Interviewer: The target is phospholipase A2 AP-PLA2-I from Acanthaster planci.

Target sequence: NLYQFGKMVMCLGNLNVLEGLEYNGYGCYCGRGGKGTPLDDTDRCCKQHDECYERATDEMGCWSIETYATTYDYTKSKVSGKCTIKCKLESDYSRFTIRKKCKAFICECDRIGAQCFADKRSTFNRSLISYTKDKC

Starting nanobody, numbered sequentially: QLQLVESGGGLVQPGGSLRLSCEASGFTVSGFLMAWYRQAPGKQRELVAFIDIDGNTGYADSVKGRFTISRDNAKNTVYLQMNSLRPEDTAIYYCAKLDGYFAHLGFTYWGKGTPVTVSS

Backbone model:
């Protein structure tokens, strides 16, 4: 779910909650909807994450609500300041777990997106926080 | 239907206090990340304070130690206690419901805002 995604972003990027919330409405793709050319690498991470969720609904048979509301299993470890995230494989879920294909896929969308944000944090541009989408 | 109604804004002298309220309907505030933002004329809207689903709080450096966010789950209301107000706190204050910490994926629902003016 989006709470779990947020914790991945904070761990991998070594961010506090205030820094994580800066992504809300960032650029053209971070936030509701999206169009136009991504403004920078961080905005491109948001576009790629959007596309991953589209594959969940279009290719994996997942419901749109699952992309932000399903609770998946993952592990988070931090050793010497380095965060590692590992999503639970579909095959490792209990036989009684429903929708485990979607849980596993959406978790990987979130992990890859969170890693993208961390890898691109050095070019994060505060002037793009809460960007006016009309300019996209 | 989701609704956020802010109240408690007004004109106050420097050093004064105000308590803002944000009453929610159509959802339960304890299930979401709730925040206060503010927007001064000609400036971008900025995060002031948040309270998350676990009850953890945080504050922008400009207000830390002076402002306190809280919620009353029985009244489905989020509060911002603003003490030691300064002229630079003058802004329209907005209550927000966030669907997650990194909201490119969800809606930010905004209230209509409540104006706060701090001047002599």
């Amino acid at each position: 779910n989006l709470y779990q995604f947020g914790k991945m972003v904070m761990c991998l990027g070594n961010l506090n909650v205030l820094e994580g919330l800066e992504y809300n409405g960032y650029g053209c793709y971070c936030g509701r909807g999206g169009k136009g050319t991504p403004l920078d690498d961080t905005d491109r991470c948001c576009k790629q994450h959007d596309e991953c969720y589209e594959r969940a609904t279009d290719e994996m048979g997942c419901w749109s609500i699952e992309t932000y509301a399903t609770t998946y299993d993952y592990t988070k470890s931090k050793v010497s300041g380095k965060c590692t995230i590992k999503c639970k494989l579909e095959s490792d879920y209990s036989r009684f777990t429903i929708r485990k294909k979607c849980k596993a896929f959406i978790c990987e969308c979130d992990r890859i997106g969170a890693q993208c944000f961390a890898d691109k944090r050095s070019t994060f541009n505060r002037s793009l926080i809460s960007y006016t989408k009309d300019k996209c | 239907q989701l609704q956020l109604v802010e109240s408690g804004g007004g004109l106050v002298q420097p050093g004064g206090s105000l308590r803002l309220s944000c009453e929610a309907s159509g959802f339960t505030v304890s299930g979401f990340l709730m925040a206060w933002y503010r927007q001064a004329p000609g400036k971008q809207r900025e995060l002031v304070a948040f309270i998350d689903i676990d009850g953890n709080t945080g504050y922008a450096d400009s207000v830390k130690g002076r402002f306190t966010i809280s919620r009353d789950n029985a009244k489905n209301t989020v509060y911002l206690q603003m003490n030691s107000l300064r002229p630079e706190d003058t802004a329209i204050y907005y209550c927000a419901k966030l669907d997650g910490y990194f909201a490119h994926l969800g809606f930010t629902y905004w209230g209509k805002g409540t104006p706060v003016t701090v001047s002599s």

Designer: All structures and binding effects here are computed predictions, not laboratory measurements.

Interviewer: What does F50A, in the binder's CDR2, do?

Designer: Predicted affinity is higher, so this candidate becomes the reference, the design that further mutations build on. F50 lies against the target's helical V17, L18 and L21, whereas alanine only grazes V17 and L21. Binder D52 gains contact with target V17 and a salt bridge to K7, while CDR3 gains and loses contacts. Removing the ring may let CDR2 settle closer.

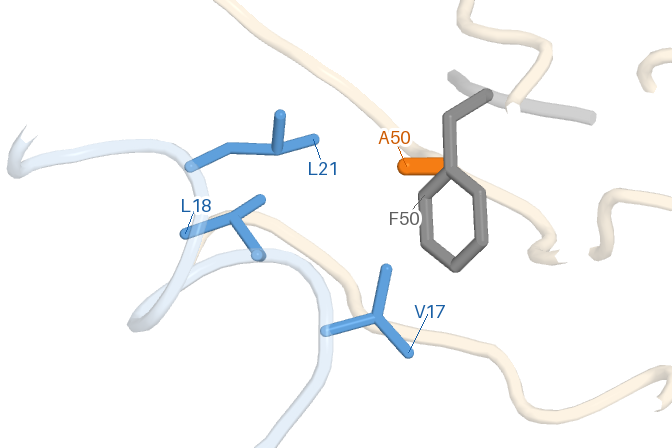
F50A beside target V17, L18 and L21, with the old side chain gray, the new one orange and target residues blue. Only one of the repeated predictions is pictured each time, with dashes for its possible hydrogen bonds; the text counts only contacts that most of the models share.

Interviewer: What about A50F together with L98I in CDR3?

Designer: The modelled interface deteriorates sharply, and the reference stays. Binder A50 and L98 both meet target L21, but the candidate cannot be placed reliably. It differs from the starting design only by L98I, so isoleucine's branching near the backbone may be awkward alongside F50.

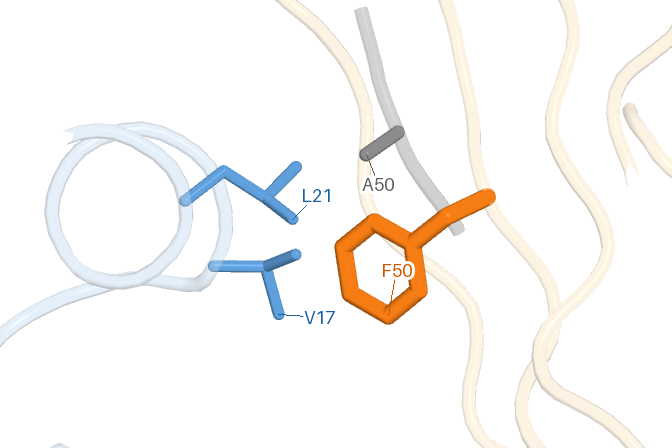
A50F with target V17 and L21.

Interviewer: And F102I in CDR3?

Designer: It underperforms in silico and is dropped. F102 nestles among target F5, V9, Y23 and F117. Isoleucine loses V9, and binder D52 parts from target V17. The smaller side chain probably fills this hydrophobic pocket less well.

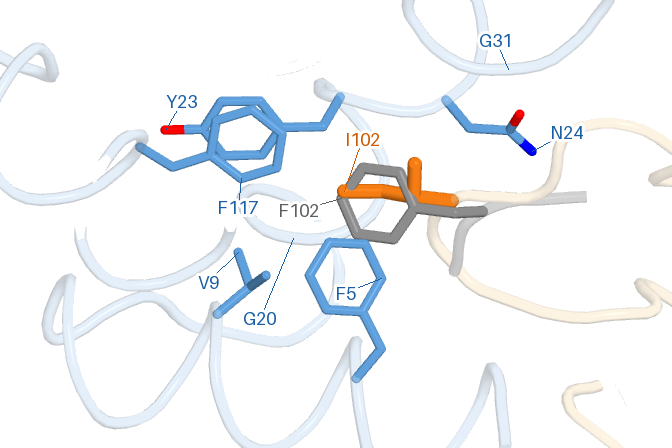
F102I among target F5, V9, Y23 and F117.

Interviewer: How does F102Y compare?

Designer: Predicted affinity is lower than the reference's, so F102 stays. Tyrosine keeps target F5 and F117 but loses V9 and Y23, and other CDR3 contacts with target G20 and Y68 disappear. The added hydroxyl may be hard to accommodate in these oily surroundings.

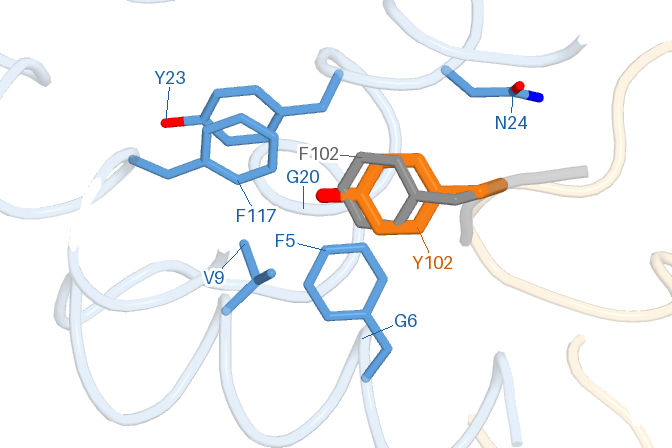
F102Y among target F5, V9, Y23 and F117.

Interviewer: What happens with L98E and Y101F together?

Designer: The modelled interface improves, and both mutations enter the reference. E98 contacts target L21 as leucine does. F101 covers the same helical surface as tyrosine: target Y3, G6, M10, V17, G20 and L21. A ring without a hydroxyl could suit that largely nonpolar patch, but the unchanged contacts don't explain the gain, and neither mutation can be credited alone.

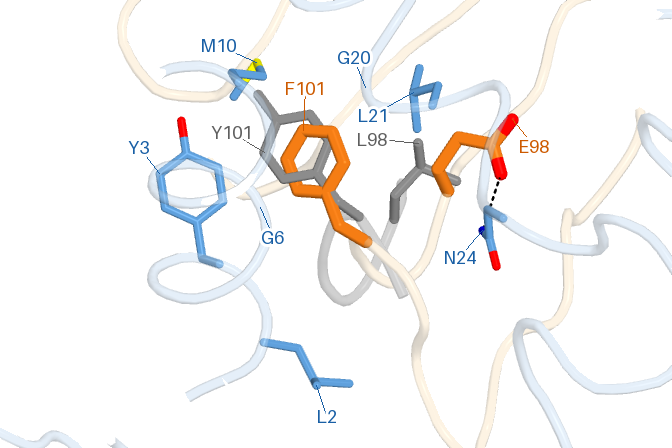
Y101F and L98E near target Y3, G6, M10, G20 and L21.

Interviewer: Suppose T57F is paired with G106L.

Designer: Predicted affinity is about the same, and neither is kept. Binder position 57 only skims target N16 and V17 with either side chain. L106 gives up glycine's faint contact with target R32, and binder H104 leaves target Y53. The extra bulk finds no new surface to cover.

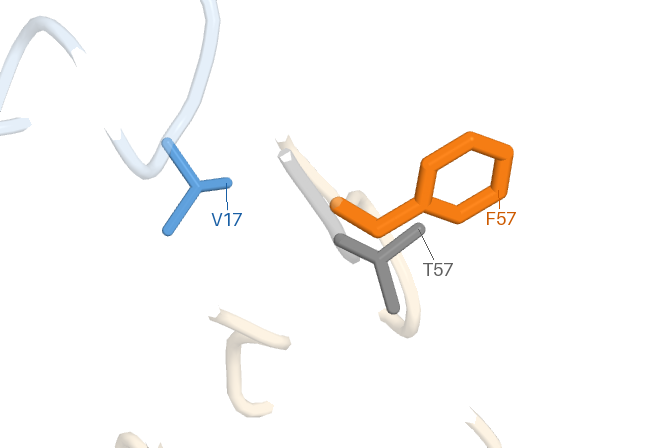
T57F beside target V17.

Interviewer: How about A50G with G58N?

Designer: That candidate underperforms badly in silico and is discarded. In the reference, A50 lightly brushes target V17, L18 and L21, and G58 brushes N16, V17 and L18. With no dependable bound structure afterward, the cause is uncertain. Glycine might loosen the binder's strand, or asparagine might crowd the target helix.

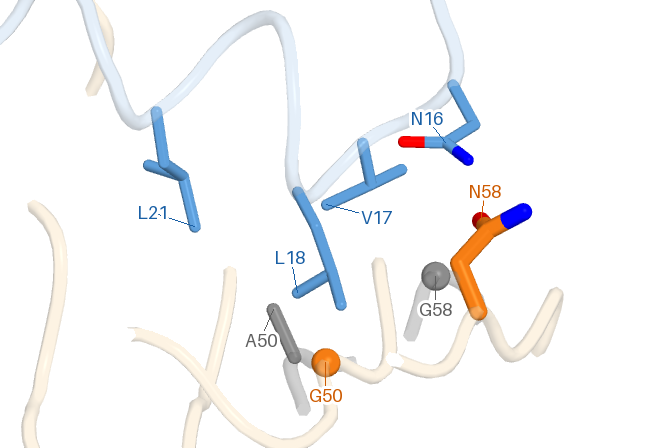
G58N and A50G with target N16, V17, L18 and L21.

Interviewer: What does A103Y do?

Designer: It ties with the reference in silico, so alanine stays. A103 has only glancing contact with target L2, N24, G31 and R32, while tyrosine rests against target F5, C30, G31, C46 and H49. Those firmer contacts bring no predicted benefit, for reasons they don't reveal.

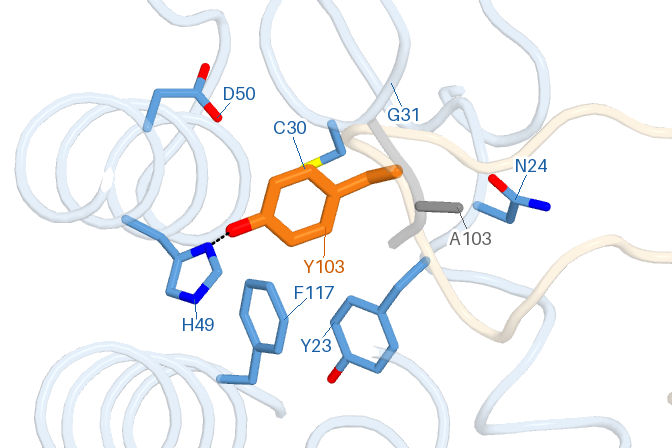
A103Y near target C30, G31 and H49, with the old binder laid onto the new pose.

Interviewer: And F102Y, now that the reference carries E98 and F101?

Designer: This time predicted affinity hardly moves, and the mutation is left out. Tyrosine again holds target F5 and F117 while losing V9 and Y23. Binder D52 also loses target Y3, and binder H104 loses target Y68. The hydroxyl's cost seems to depend on the surrounding loop, though it helps in neither setting.

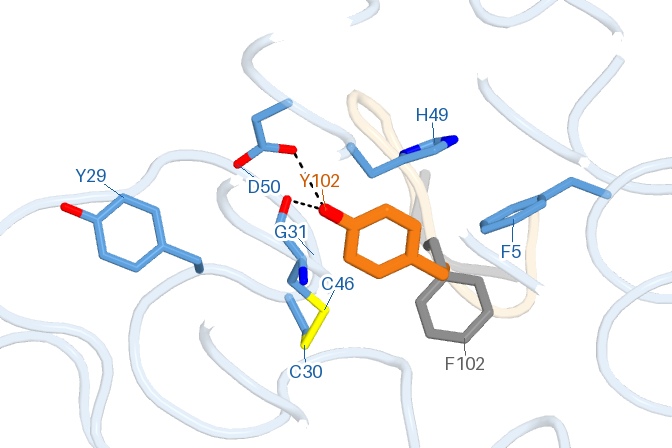
F102Y with target F5, Y29, C30 and H49.

Interviewer: What comes of F101Y plus F107R?

Designer: The modelled interface holds about level, and the reference stands. Y101 retains only target Y3 from the patch F101 covers. F107 has no lasting partner, and arginine there brings a positive charge near target R32. Binder H104 trades target Y53 and Y68 for a hydrogen bond to H49, binder F102 gains target G6, and binder D52 loses target Y3. Gains may offset losses.

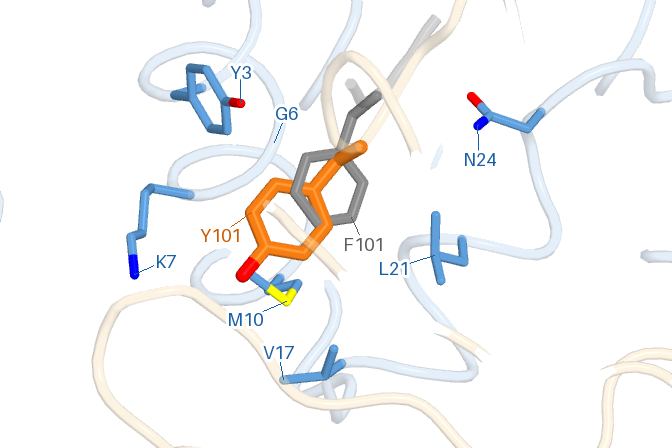
F101Y beside target Y3, G6, M10, V17 and L21.

Interviewer: And F101Y combined with A50F?

Designer: Predicted affinity is far lower, so neither is adopted. No trustworthy arrangement emerges to show what becomes of their contacts around target V17 and L21. Both residues occur in the starting design, which differs only in having L98 rather than E98. This again suggests that a ring at binder position 50 tolerates changes at 98 poorly.

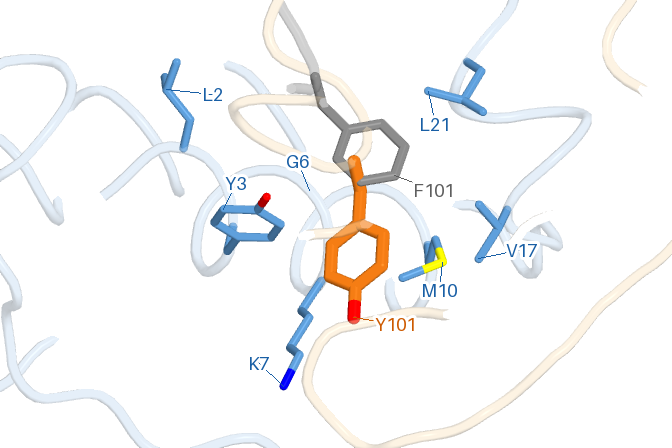
F101Y with target Y3, M10, V17 and L21.

Interviewer: How do D54Y and G106S fare?

Designer: The modelled interface deteriorates, and both are set aside. D54 forms a hydrogen bond to target Y3 and a salt bridge to K7, while tyrosine merely grazes K7. Binder D52 loses those same two partners. Breaking this polar cluster is the likely cause, although S106 also gives up a light touch on target R32.

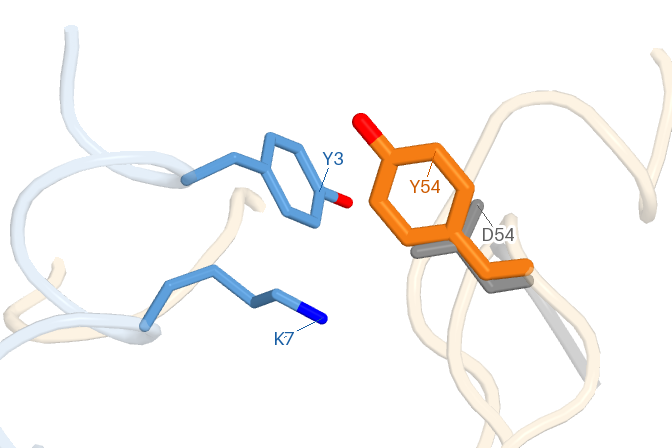
D54Y beside target Y3 and K7.

Interviewer: What about Y59R?

Designer: Predicted affinity is essentially unchanged, and Y59 stays. Either side chain only just reaches target L18, so the new charge has no evident partner. Binder H104 loses target Y53 at little apparent cost.

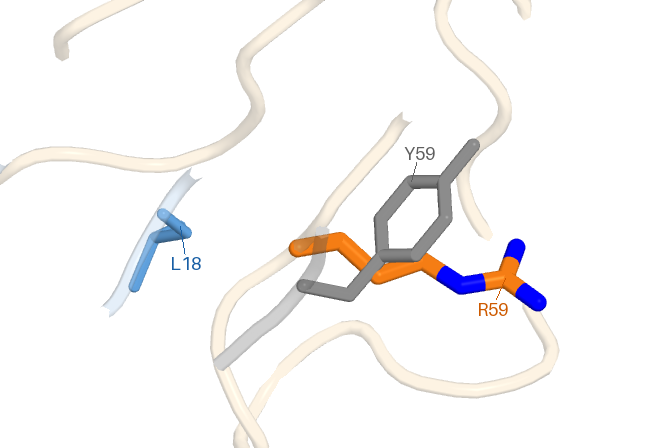
Y59R beside target L18.

Interviewer: And L105F?

Designer: It matches the reference in silico and isn't retained. Leucine and phenylalanine both lean on target Y68, and the aromatic ring appears to add nothing to that hydrophobic contact.

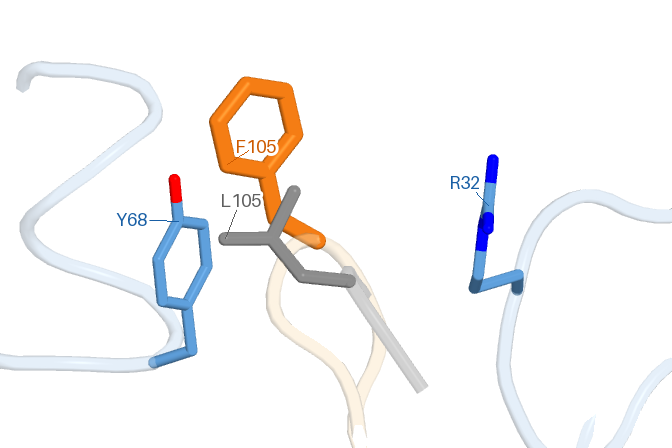
L105F near target R32 and Y68.

Interviewer: What is the effect of D52Q with F101P?

Designer: Predicted affinity is much lower, leaving the reference in place. D52 contacts target Y3 and V17 and pairs with K7, while F101 spans the patch from target Y3 to L21. The candidate has no credible binding mode. Glutamine removes the charge, and proline removes the aromatic ring and constrains the backbone, so either could be responsible.

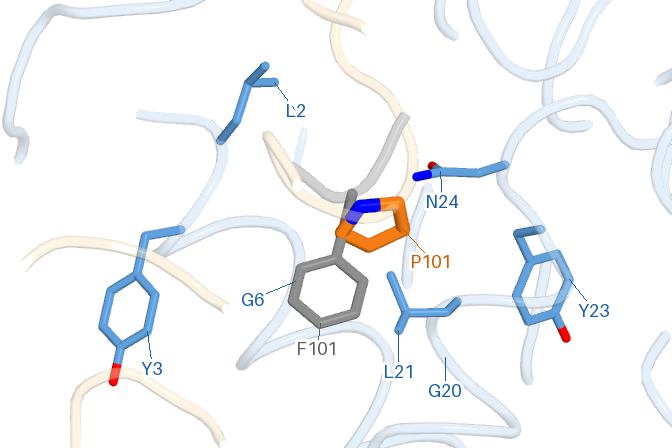
F101P with target Y3, G6, G20 and L21.

Interviewer: And D99M together with L105P?

Designer: The pair outperforms the reference in silico and is carried forward. Binder position 99 has no persistent target contact before or after. Position 105 moves from target Y68 to the loop residue G25, and binder H104 leaves target Y53 and Y68. Proline may steady a different CDR3 shape, or removing the charge at 99 may help indirectly, but their contributions can't be separated.

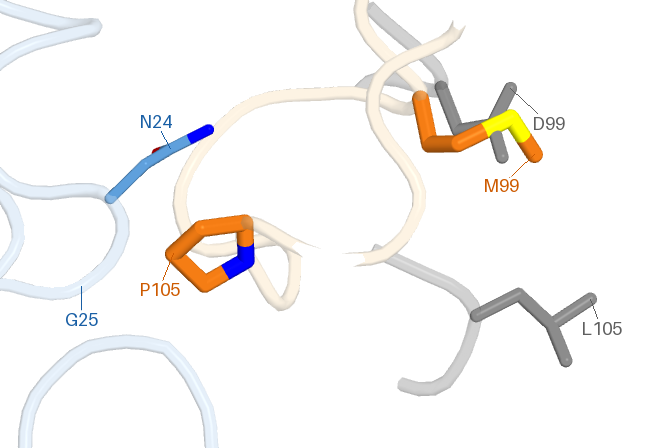
L105P and D99M with target N24 and G25, with the old binder laid onto the new pose.

Interviewer: Which design is best overall?

Designer: The one carrying F50A, L98E, D99M, Y101F and L105P. Its predicted affinity is far higher than the starting design's, though confidence in its modelled interface is only moderate.

Final sequence: QLQLVESGGGLVQPGGSLRLSCEASGFTVSGFLMAWYRQAPGKQRELVAAIDIDGNTGYADSVKGRFTISRDNAKNTVYLQMNSLRPEDTAIYYCAKEMGFFAHPGFTYWGKGTPVTVSS

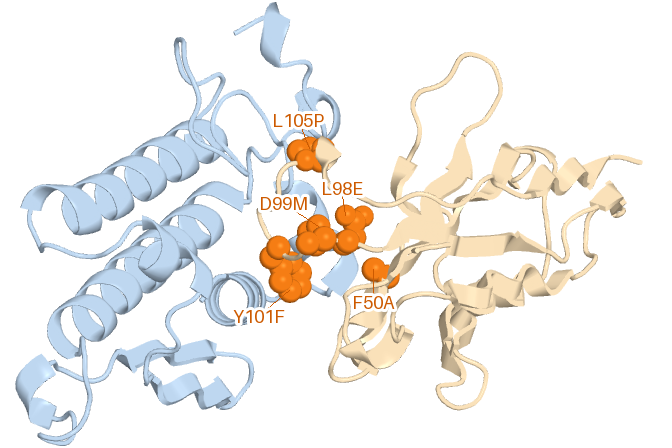
The whole final complex, with the target pale blue, the binder pale orange and side chains that differ from the start as orange spheres.

Interviewer: So what does this target want from a binder?

Designer: The predictions favor aromatic CDR3 residues against its helices: F101 across target Y3, G6, M10, G20 and L21, and F102 among target F5, V9, Y23 and F117. They also favor acidic residues at binder 52 and 54, paired with target K7, and a small alanine at 50.

Around that core, binder L47 covers target L18 and L21, binder E98 also meets L21, and binder I53 rests on target Y3. The backbones of binder G100 and F102 hydrogen-bond to target N24, while binder H104 and P105 engage target R32 and G25, respectively.

The predictions argue against isoleucine at binder 102 and give no reason to prefer tyrosine there. Paired mutations also caution against losing the CDR2 acids, restoring bulk at 50, combining G50 with N58, or putting proline at 101. Larger side chains at binder 57, 103, 105 and 106 show no computed advantage.